# Reading a nanobody interface on a Bosea DUF6894 protein

The target was a DUF6894 family protein from an unclassified Bosea, possibly one domain of it.

Target sequence: MARFFIDSSDGETPFLDEEGLDLPDPEAARRAALAGLPDMAADRIPNGDRREFVVRVRDHDGRSLYCATMVLTGGWCTDGQDPAEHVFSPRPR

The site combined a helical face, from Ala28 to Asp43, with neighboring strands and an acidic loop carrying Asp17 and Glu19. The binder was a nanobody, numbered here sequentially along its chain.

Starting binder sequence: EVQLVESGGGVVQPGGSLRLSCVASRIRYSLIIAAWYRQTPGNQRDWLATILFDDTTSYADSVKGRFTVSRDNAKNTVYLQMNSLRPEDTALYYCRDRLFNYWGQGTLVTVSS

The predicted pose of the binder on its target:
């Protein structure tokens, strides 16, 4: 068991964990932090075309052990400009 | 915005049991890291138990063996089963989302003869 601190940000209101959690290992902390990203997105996602969701795991010395960022980037496509084409093209790269 | 709502508090006699519930106001909110705290007048909130989304649990020594935290992901609910209640367990009980720092308003538990 070690103590880990899990911070979060939805692009507006950051939360810095000052209490910490006793968890078996850093992978347990990483899994918990990552599992929270969908809930942040569900709260915010029709609100805007650009948003950054961040989770961060720190150890007891305040060192960052793991960071994850999920980014929404959206925009209307115009004639001849389709940023998603590389994803949905049937042709091999 | 998410609100947490506790329920299940009440008056019980020593040795009795209660089951507290905590639900999030938003549909499909997962309560990834849920914790229970309690507070008596004039004191800080004391941590009691934590449960993670994968059912990993931990308990304060003061309640270990008497209290059990659990979750029902189908109902999006976290529970605190309190057994062998004592007068010193009388407090306002809070549910907290430890990942995003949401608190409920609390549910009162009174243990008295």
């Amino acid at each position: 068991m070690a103590r880990f601190f899990i911070d979060s940000s939805d692009g507006e209101t950051p939360f810095l964990d000052e209490e910490g959690l006793d968890l078996p290992d850093p992978e347990a902390a990483r899994r918990a932090a990552l599992a929270g990203l969908p809930d942040m997105a569900a709260d915010r996602i029709p609100n805007g075309d650009r948003r950054e969701f961040v989770v961060r795991v720190r150890d007891h010395d305040g060192r960052s052990l793991y960071c994850a960022t999920m980014v929404l980037t959206g925009g209307w496509c115009t004639d001849g400009q389709d940023p998603a084409e590389h994803v949905f093209s049937p042709r091999p790269r | 915005e998410v609100q947490l709502v506790e329920s299940g508090g009440g008056v019980v006699q020593p040795g009795g049991s209660l089951r507290l519930s905590c639900v999030a106001s938003r549909i499909r909110y997962s309560l990834i890291i849920a914790a229970w705290y309690r507070q008596t007048p004039g004191n800080q909130r004391d941590w009691l138990a934590t449960i993670l989304f994968d059912d990993t649990t931990s308990y304060a020594d003061s309640v270990k063996g008497r209290f059990t935290v659990s979750r029902d992901n189908a109902k999006n609910t976290v529970y605190l089963q309190m057994n062998s209640l004592r007068p010193e367990d009388t407090a306002l009980y809070y549910c907290r989302d430890r990942l995003f720092n949401y608190w409920g308003q609390g549910t009162l538990v009174t243990v008295s003869s």

Its CDR1 lay along the target helix, CDR2 reached target Leu23 and Ala32, and CDR3 spanned the acidic loop, a strand and the helix. All structures and binding effects were computed, and none was tested experimentally. Each trial modified the best design so far, the parent sequence, which changed only when a variant surpassed it.

## The charged contacts and their neighbors

Trial 1 put tyrosine in place of Arg26, asparagine in place of Tyr29, lysine in place of Leu31 and serine in place of Asp54. Predicted binding was weaker than for the parent sequence. The variant could not be placed reliably, but it had given up Arg26's salt bridge to target Asp43 and Tyr29's packing against target Asp39, either of which may have mattered.

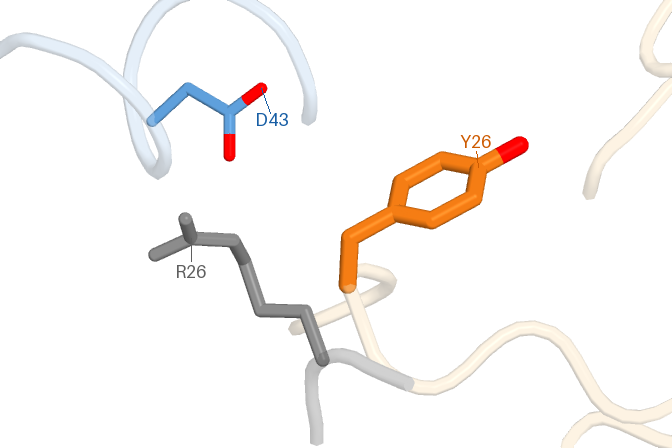
Tyrosine in place of Arg26, overlaid on the earlier pose near target Asp43, with the old side chain gray, the new one orange and target residues blue. In every panel, a dashed line is a polar contact in that particular model; some don't hold up in repeat predictions, and the text doesn't count them.

Trial 2 introduced aspartate in place of Tyr29, lysine in place of Arg96, methionine in place of Arg98 and histidine in place of Tyr102. These appeared to compromise modeled binding, and no dependable pose emerged. Arg96 had paired with target Glu19, and Arg98 with target Asp17. Methionine cannot form a salt bridge, and the new aspartate may have been repelled by target Asp39.

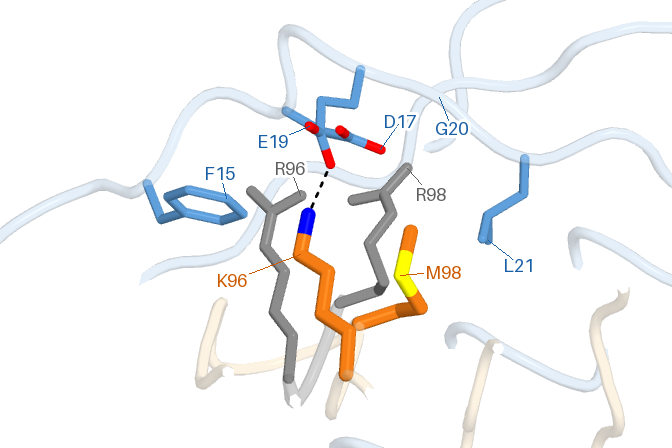
Methionine in place of Arg98 and lysine in place of Arg96, with target Asp17, Glu19 and Leu21.

Trial 3 used arginine in place of Leu52 and proline in place of Arg96, which greatly worsened predicted binding. The pose was uncertain. Leu52 had rested on target Leu23 and Ala32, a nonpolar patch probably ill suited to a charge, while proline could not keep the salt bridge to target Glu19.

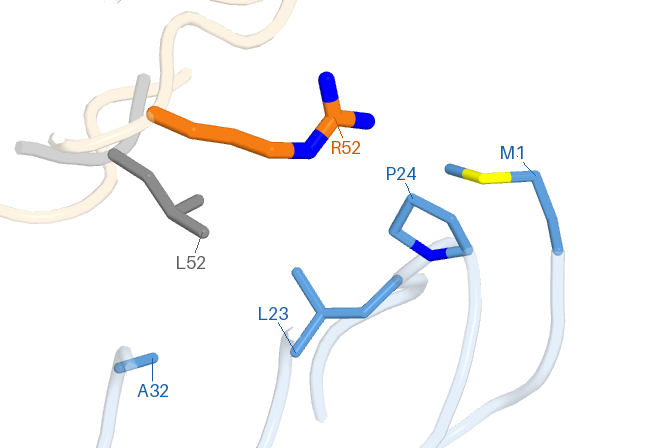
Arginine in place of Leu52, with target Leu23, Pro24 and Ala32.

## The flanks of the helix

Trial 4 evaluated isoleucine in place of Thr56 and leucine in place of Phe100, which helped predicted binding. Thr56 had made no steady contact, whereas isoleucine packed against target Pro24. Phe100 had touched target Ser8, Gly36, Asp39 and Met40, and leucine kept only Met40. The new hydrophobic contact or an easier fit beside the helix could explain the gain. This variant became the parent sequence.

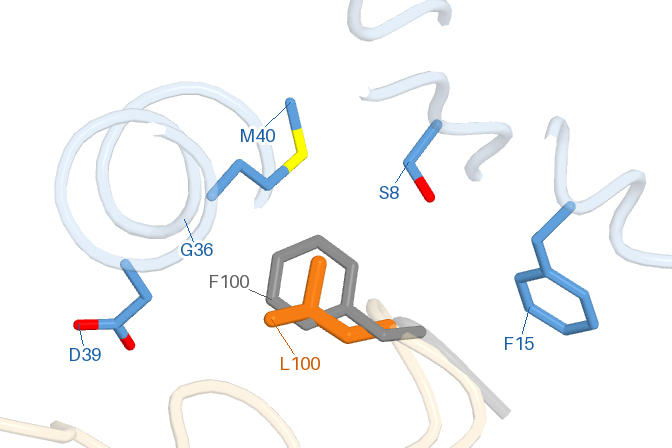
Leucine in place of Phe100, with target Ser8, Gly36, Asp39 and Met40.

In trial 5, bearing histidine in place of Leu31 and glycine in place of Asp55, the binder was predicted to bind less strongly. Histidine only grazed the helix, much as leucine had, and position 55 stayed clear of the target. Although binder Val2 and Ile27 gained contacts, Tyr29's packing and Ser30's backbone hydrogen bond to target Asp39 were lost, suggesting that CDR1 had settled less well.

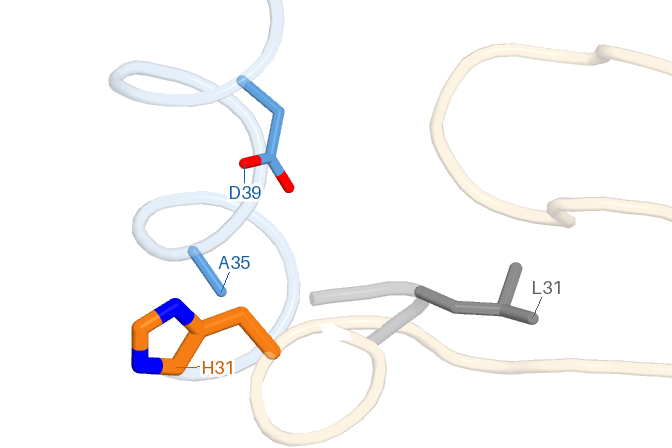
Histidine in place of Leu31 near target Ala35 and Asp39, with the old binder overlaid on the new pose.

## The acidic loop and CDR1

The trial 6 variant, with glycine in place of Arg26 and aspartate in place of Arg98, lost much of its predicted affinity. No credible pose was found. In the parent sequence, Arg26 paired with target Asp43, and Arg98 with target Asp17 and Glu19. An aspartate facing those loop carboxylates would probably be repelled.

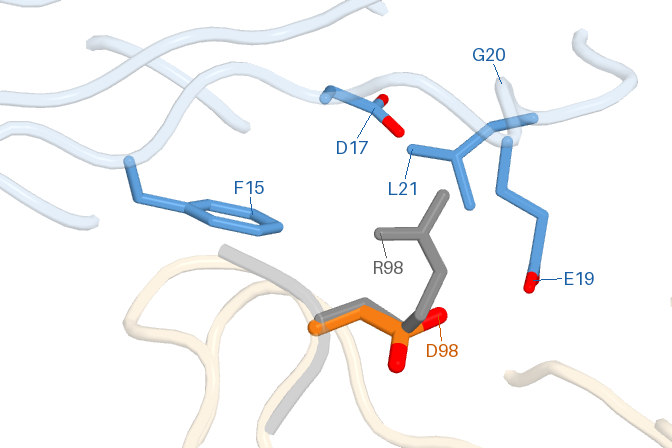
Aspartate in place of Arg98, overlaid on the earlier pose beside target Asp17 and Glu19.

Trial 7 placed tyrosine at both Ile32 and Leu99, with leucine in place of Arg98 and asparagine in place of Tyr102. Computed binding fell far below that of the parent sequence, and the pose was unresolved. The acidic loop again lost a positive partner. Ile32 and Leu99 had packed against small helix residues, target Ala32, Ala35 and Gly36, where aromatic rings may not have fitted.

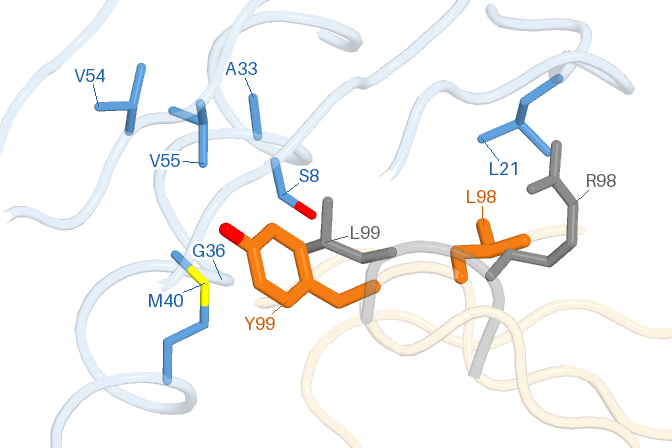
Tyrosine in place of Leu99 and leucine in place of Arg98, with target Ser8, Leu21, Gly36 and Met40.

Trial 8 brought glycine in place of Arg28 and arginine in place of Ser30, and appeared to boost modeled binding. Arg28 had only brushed target Asp39, and glycine made no steady contact. Ser30 had offered Asp39 a backbone hydrogen bond, whereas arginine packed against it, formed a salt bridge and hydrogen-bonded to the backbone of target Ala35. The positive charge was plausibly better placed at 30. Both substitutions entered the parent sequence.

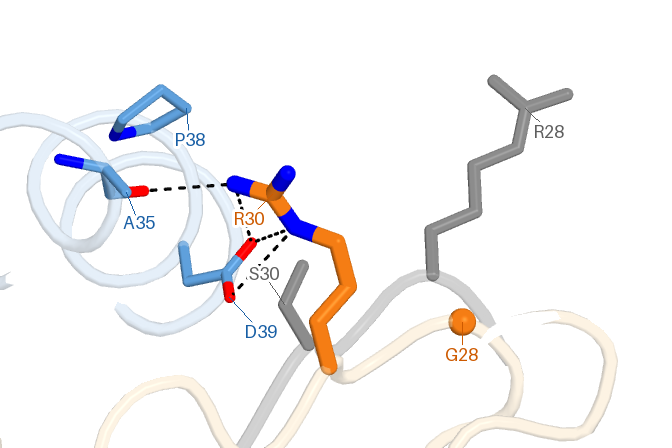
Arginine in place of Ser30 and glycine in place of Arg28, with target Ala35, Pro38 and Asp39.

Trial 9 combined histidine in place of Arg26, phenylalanine in place of Thr50, arginine in place of Phe53 and leucine in place of Arg98, which sharply worsened predicted binding. Without a trustworthy pose, the cause was unclear. The arginines serving target Asp43 and the acidic loop were gone, and a positive charge replaced a ring that had packed against target Arg31.

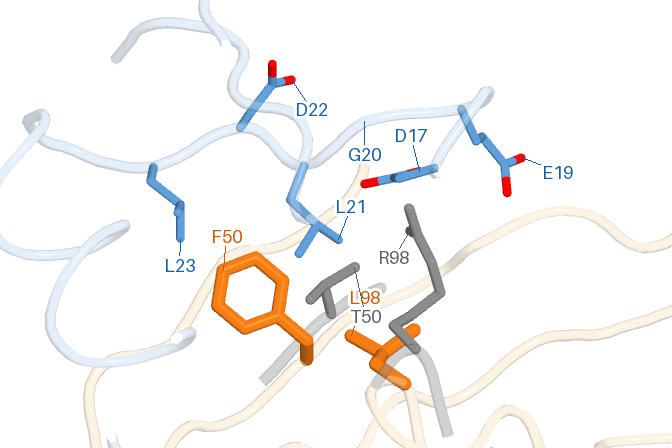
Leucine in place of Arg98 and phenylalanine in place of Thr50, with target Asp17, Glu19 and Leu21.

Trial 10 examined asparagine in place of both Leu31 and Leu100, histidine in place of Arg98 and isoleucine in place of Leu99, which badly hurt computed binding. Histidine hydrogen-bonded to target Asp17 but formed neither salt bridge. Ile99 kept the backbone hydrogen bond to target Ser8 but lost the packing on the helix, and Asn100 scarcely reached target Met40. Charge pairing and hydrophobic burial probably both suffered.

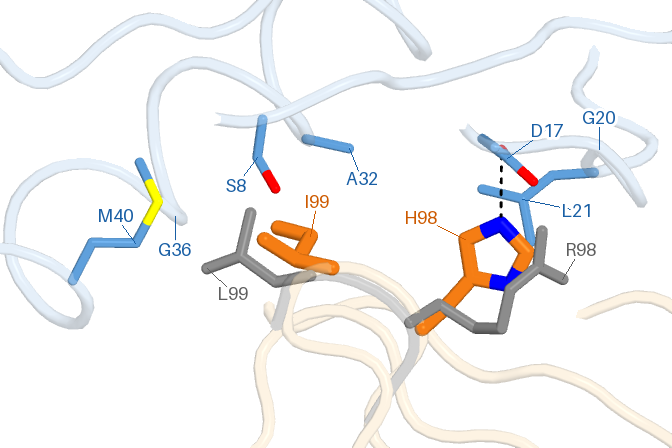
Histidine in place of Arg98 and isoleucine in place of Leu99, with target Ser8, Asp17, Gly36 and Met40.

## The CDR2 edge

In trial 11, with leucine in place of Phe53, aspartate in place of Ser58, glutamine in place of Arg96 and arginine in place of Tyr102, the binder was expected to bind far less strongly. Leu53 lost the ring's hold on the helix, and Gln96 the salt bridge to target Glu19. Asp58 and Arg102 gained salt bridges to target Arg3 and Asp43, respectively, but sat near like charges at target Asp22 and Arg44, which may have offset the benefit.

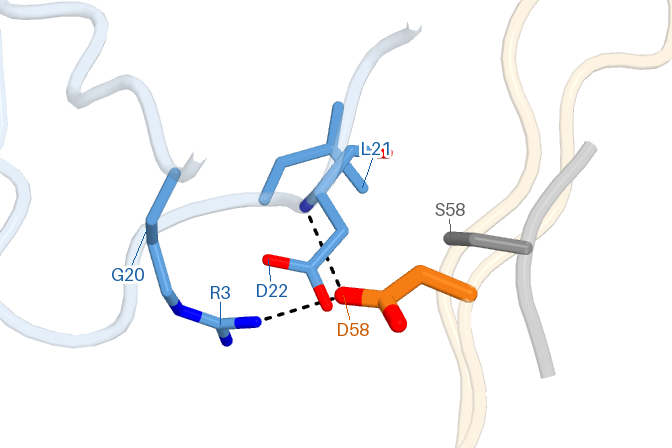
Aspartate in place of Ser58, with target Arg3, Leu21 and Asp22.

The trial 12 variant, with phenylalanine in place of Leu52 and tyrosine in place of Ser58, suffered a large loss of predicted affinity. Phe52 kept target Leu23 but lost Ala32, and Tyr58 traded a hydrogen bond to the backbone of target Asp22 for packing on target Met1. Binder Ile32 and Ile33 also lost contacts, as though the larger rings had displaced CDR1.

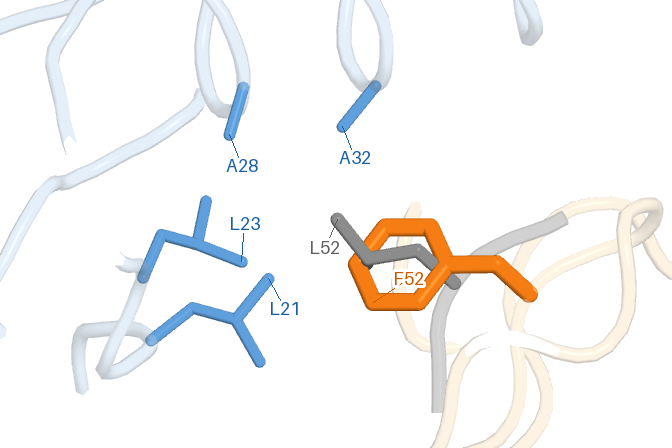
Phenylalanine in place of Leu52, with target Leu21, Leu23 and Ala32.

## The helix face and the strand beside it

Trial 13 put histidine in place of Leu31, serine in place of Ile32, glycine in place of Asp55 and lysine in place of Arg98. Predicted binding was stronger than for the parent sequence. Lysine preserved both salt bridges to the acidic loop, though not the packing on target Leu21. Serine exchanged some packing for a hydrogen bond to the backbone of target Ala32. His31 made a backbone hydrogen bond to target Asp39, whose salt bridge passed from binder Arg30 to Arg26.

All four substitutions were carried forward. His31 and Gly55 had fared poorly in trial 5, so their effect either depended on context or was outweighed here.

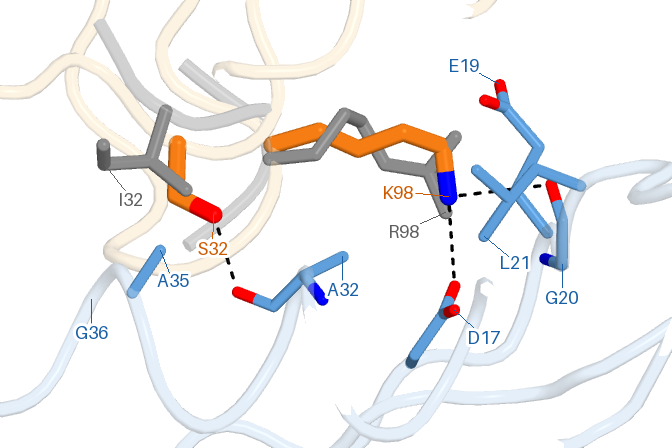
Lysine in place of Arg98 and serine in place of Ile32, with target Asp17, Glu19, Ala32 and Ala35.

Trial 14 introduced histidine in place of both Tyr29 and Arg96, asparagine in place of Ser32 and serine in place of Leu99. Modeled binding appeared severely compromised. His29 and Asn32 retained their predecessors' contacts, but His96 lost the salt bridge to target Glu19. Ser99 kept its backbone hydrogen bond while shedding the packing on target Ile6, Ser8 and Gly36, making these CDR3 changes the likelier causes.

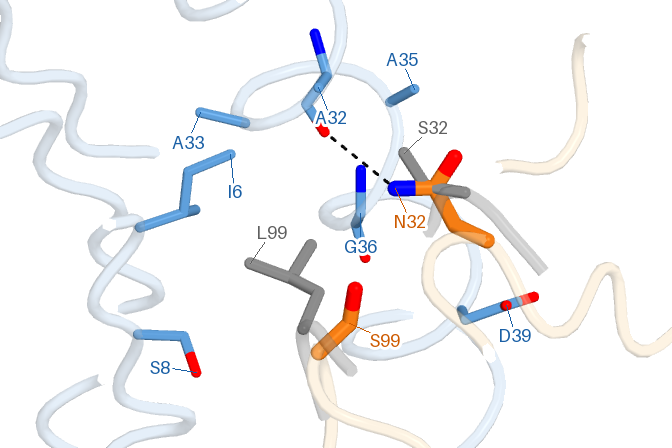
Serine in place of Leu99 and asparagine in place of Ser32, with target Ile6, Ser8, Ala32 and Gly36.

Trial 15 restored serine in place of Arg30 and isoleucine in place of Ser32, which worsened predicted binding. Position 30 lost its packing on target Ala35, Pro38 and Asp39. Isoleucine covered more of the helix but gave up the hydrogen bond to target Ala32, so either reversal could have been responsible.

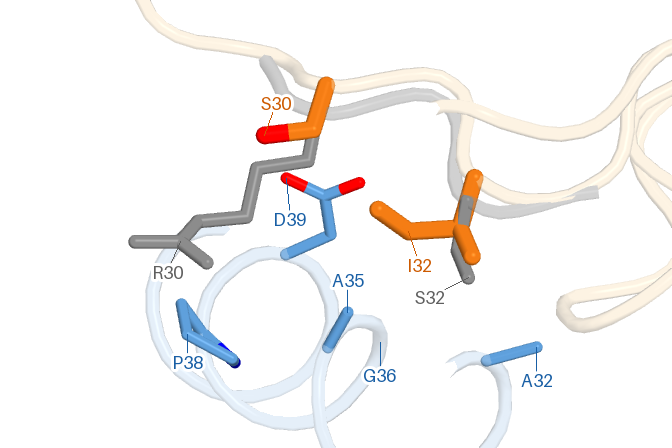
Isoleucine in place of Ser32 and serine in place of Arg30, with target Ala32, Ala35, Pro38 and Asp39.

Trial 16 evaluated glycine in place of Leu100 and histidine in place of Tyr102, which hurt computed binding. Glycine lost the packing on target Asp39 and Met40, and the backbone hydrogen bond to target Ser8 moved from Leu99 to Gly100, suggesting that CDR3 had shifted. Histidine failed to reproduce tyrosine's hydrogen bond to target Asp43.

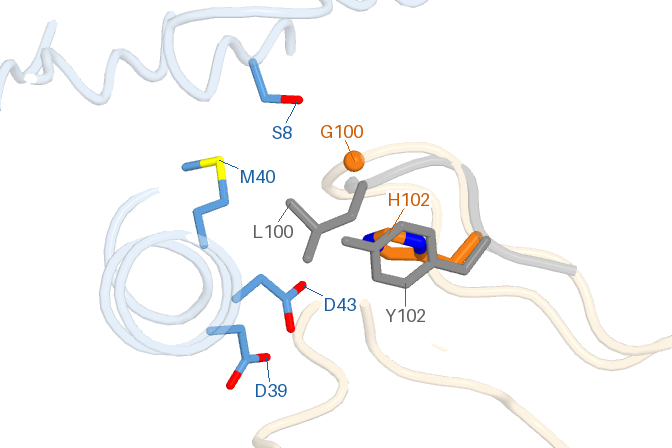
Glycine in place of Leu100 and histidine in place of Tyr102, with target Ser8, Met40 and Asp43.

In trial 17, bearing leucine in place of Gly28, isoleucine in place of Ser32, serine in place of Leu52 and tyrosine in place of Ile56, the binder was predicted to bind less strongly. Tyr56 reached target Met1 and Leu23 as well as Pro24, but Ser52 abandoned the patch at target Leu23 and Ala32. Position 32 again lost its hydrogen bond, and the extra packing at the edge apparently did not compensate.

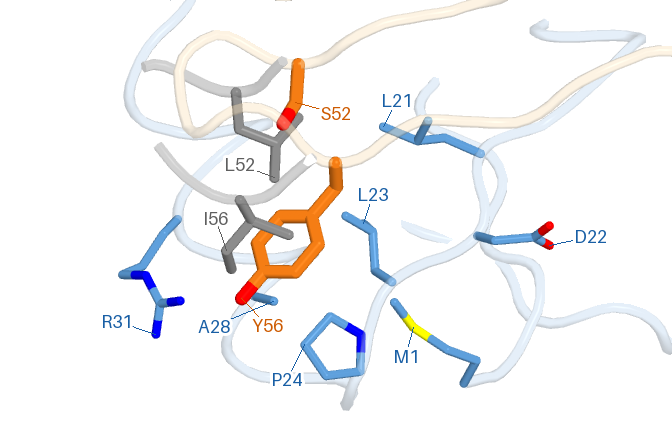
Tyrosine in place of Ile56 and serine in place of Leu52, with target Met1, Leu23 and Pro24.

The trial 18 variant, with arginine in place of Gly28, leucine in place of His31, isoleucine in place of Ser32 and phenylalanine in place of Leu100, lost substantial predicted affinity. Phenylalanine regained target Ser8 and Gly36, but positions 31 and 32 lost their hydrogen bonds to the helix. Binder Arg26 and Tyr29 also let go of target Asp39, a loss that Arg30's recovered salt bridge seemingly could not cover.

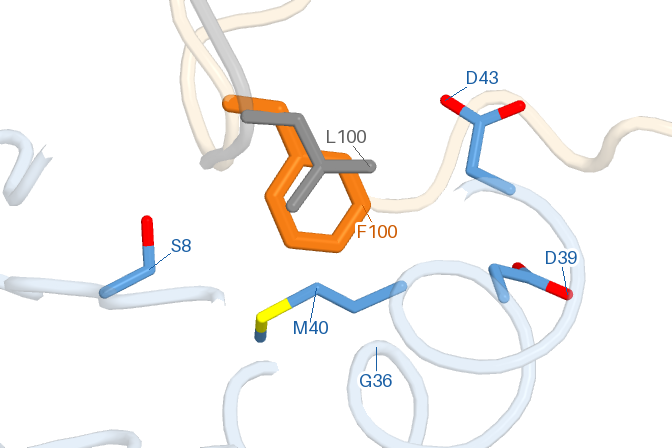
Phenylalanine in place of Leu100, with target Ser8, Gly36, Asp39 and Met40.

## What the target favored

The best design came from trial 13. It had a confidently modeled interface and was predicted to bind far better than the starting nanobody, differing at Gly28, Arg30, His31, Ser32, Gly55, Ile56, Lys98 and Leu100.

Final binder sequence: EVQLVESGGGVVQPGGSLRLSCVASRIGYRHSIAAWYRQTPGNQRDWLATILFDGITSYADSVKGRFTVSRDNAKNTVYLQMNSLRPEDTALYYCRDKLLNYWGQGTLVTVSS

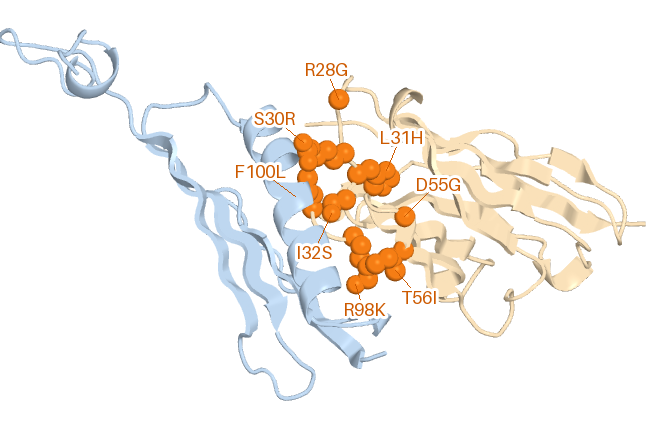
The final complex, with the target pale blue, the binder pale orange and side chains that differ from the start as orange spheres.

No substitution was tested alone, so individual preferences remained inferences. For the target's acidic loop, the predictions favored arginine at binder position 96 and lysine or arginine at 98, with Tyr37 hydrogen-bonding to target Glu19. Along the helix, they favored Arg26, Tyr29, Arg30 and His31 around target Asp39, a small hydrogen-bonding serine at 32, and Tyr102 at target Asp43.

The nonpolar surfaces seemed best served by binder Leu52 and Phe53 against target Leu23 and the helix alanines, Ile56 against target Pro24, and leucines at 99 and 100 against target Ile6, Gly36 and Met40. The predictions disfavored variants that removed the positive charge at 26, 96 or 98, crowded position 52 or 58, or put small or polar side chains in place of the leucines at 52, 99 and 100.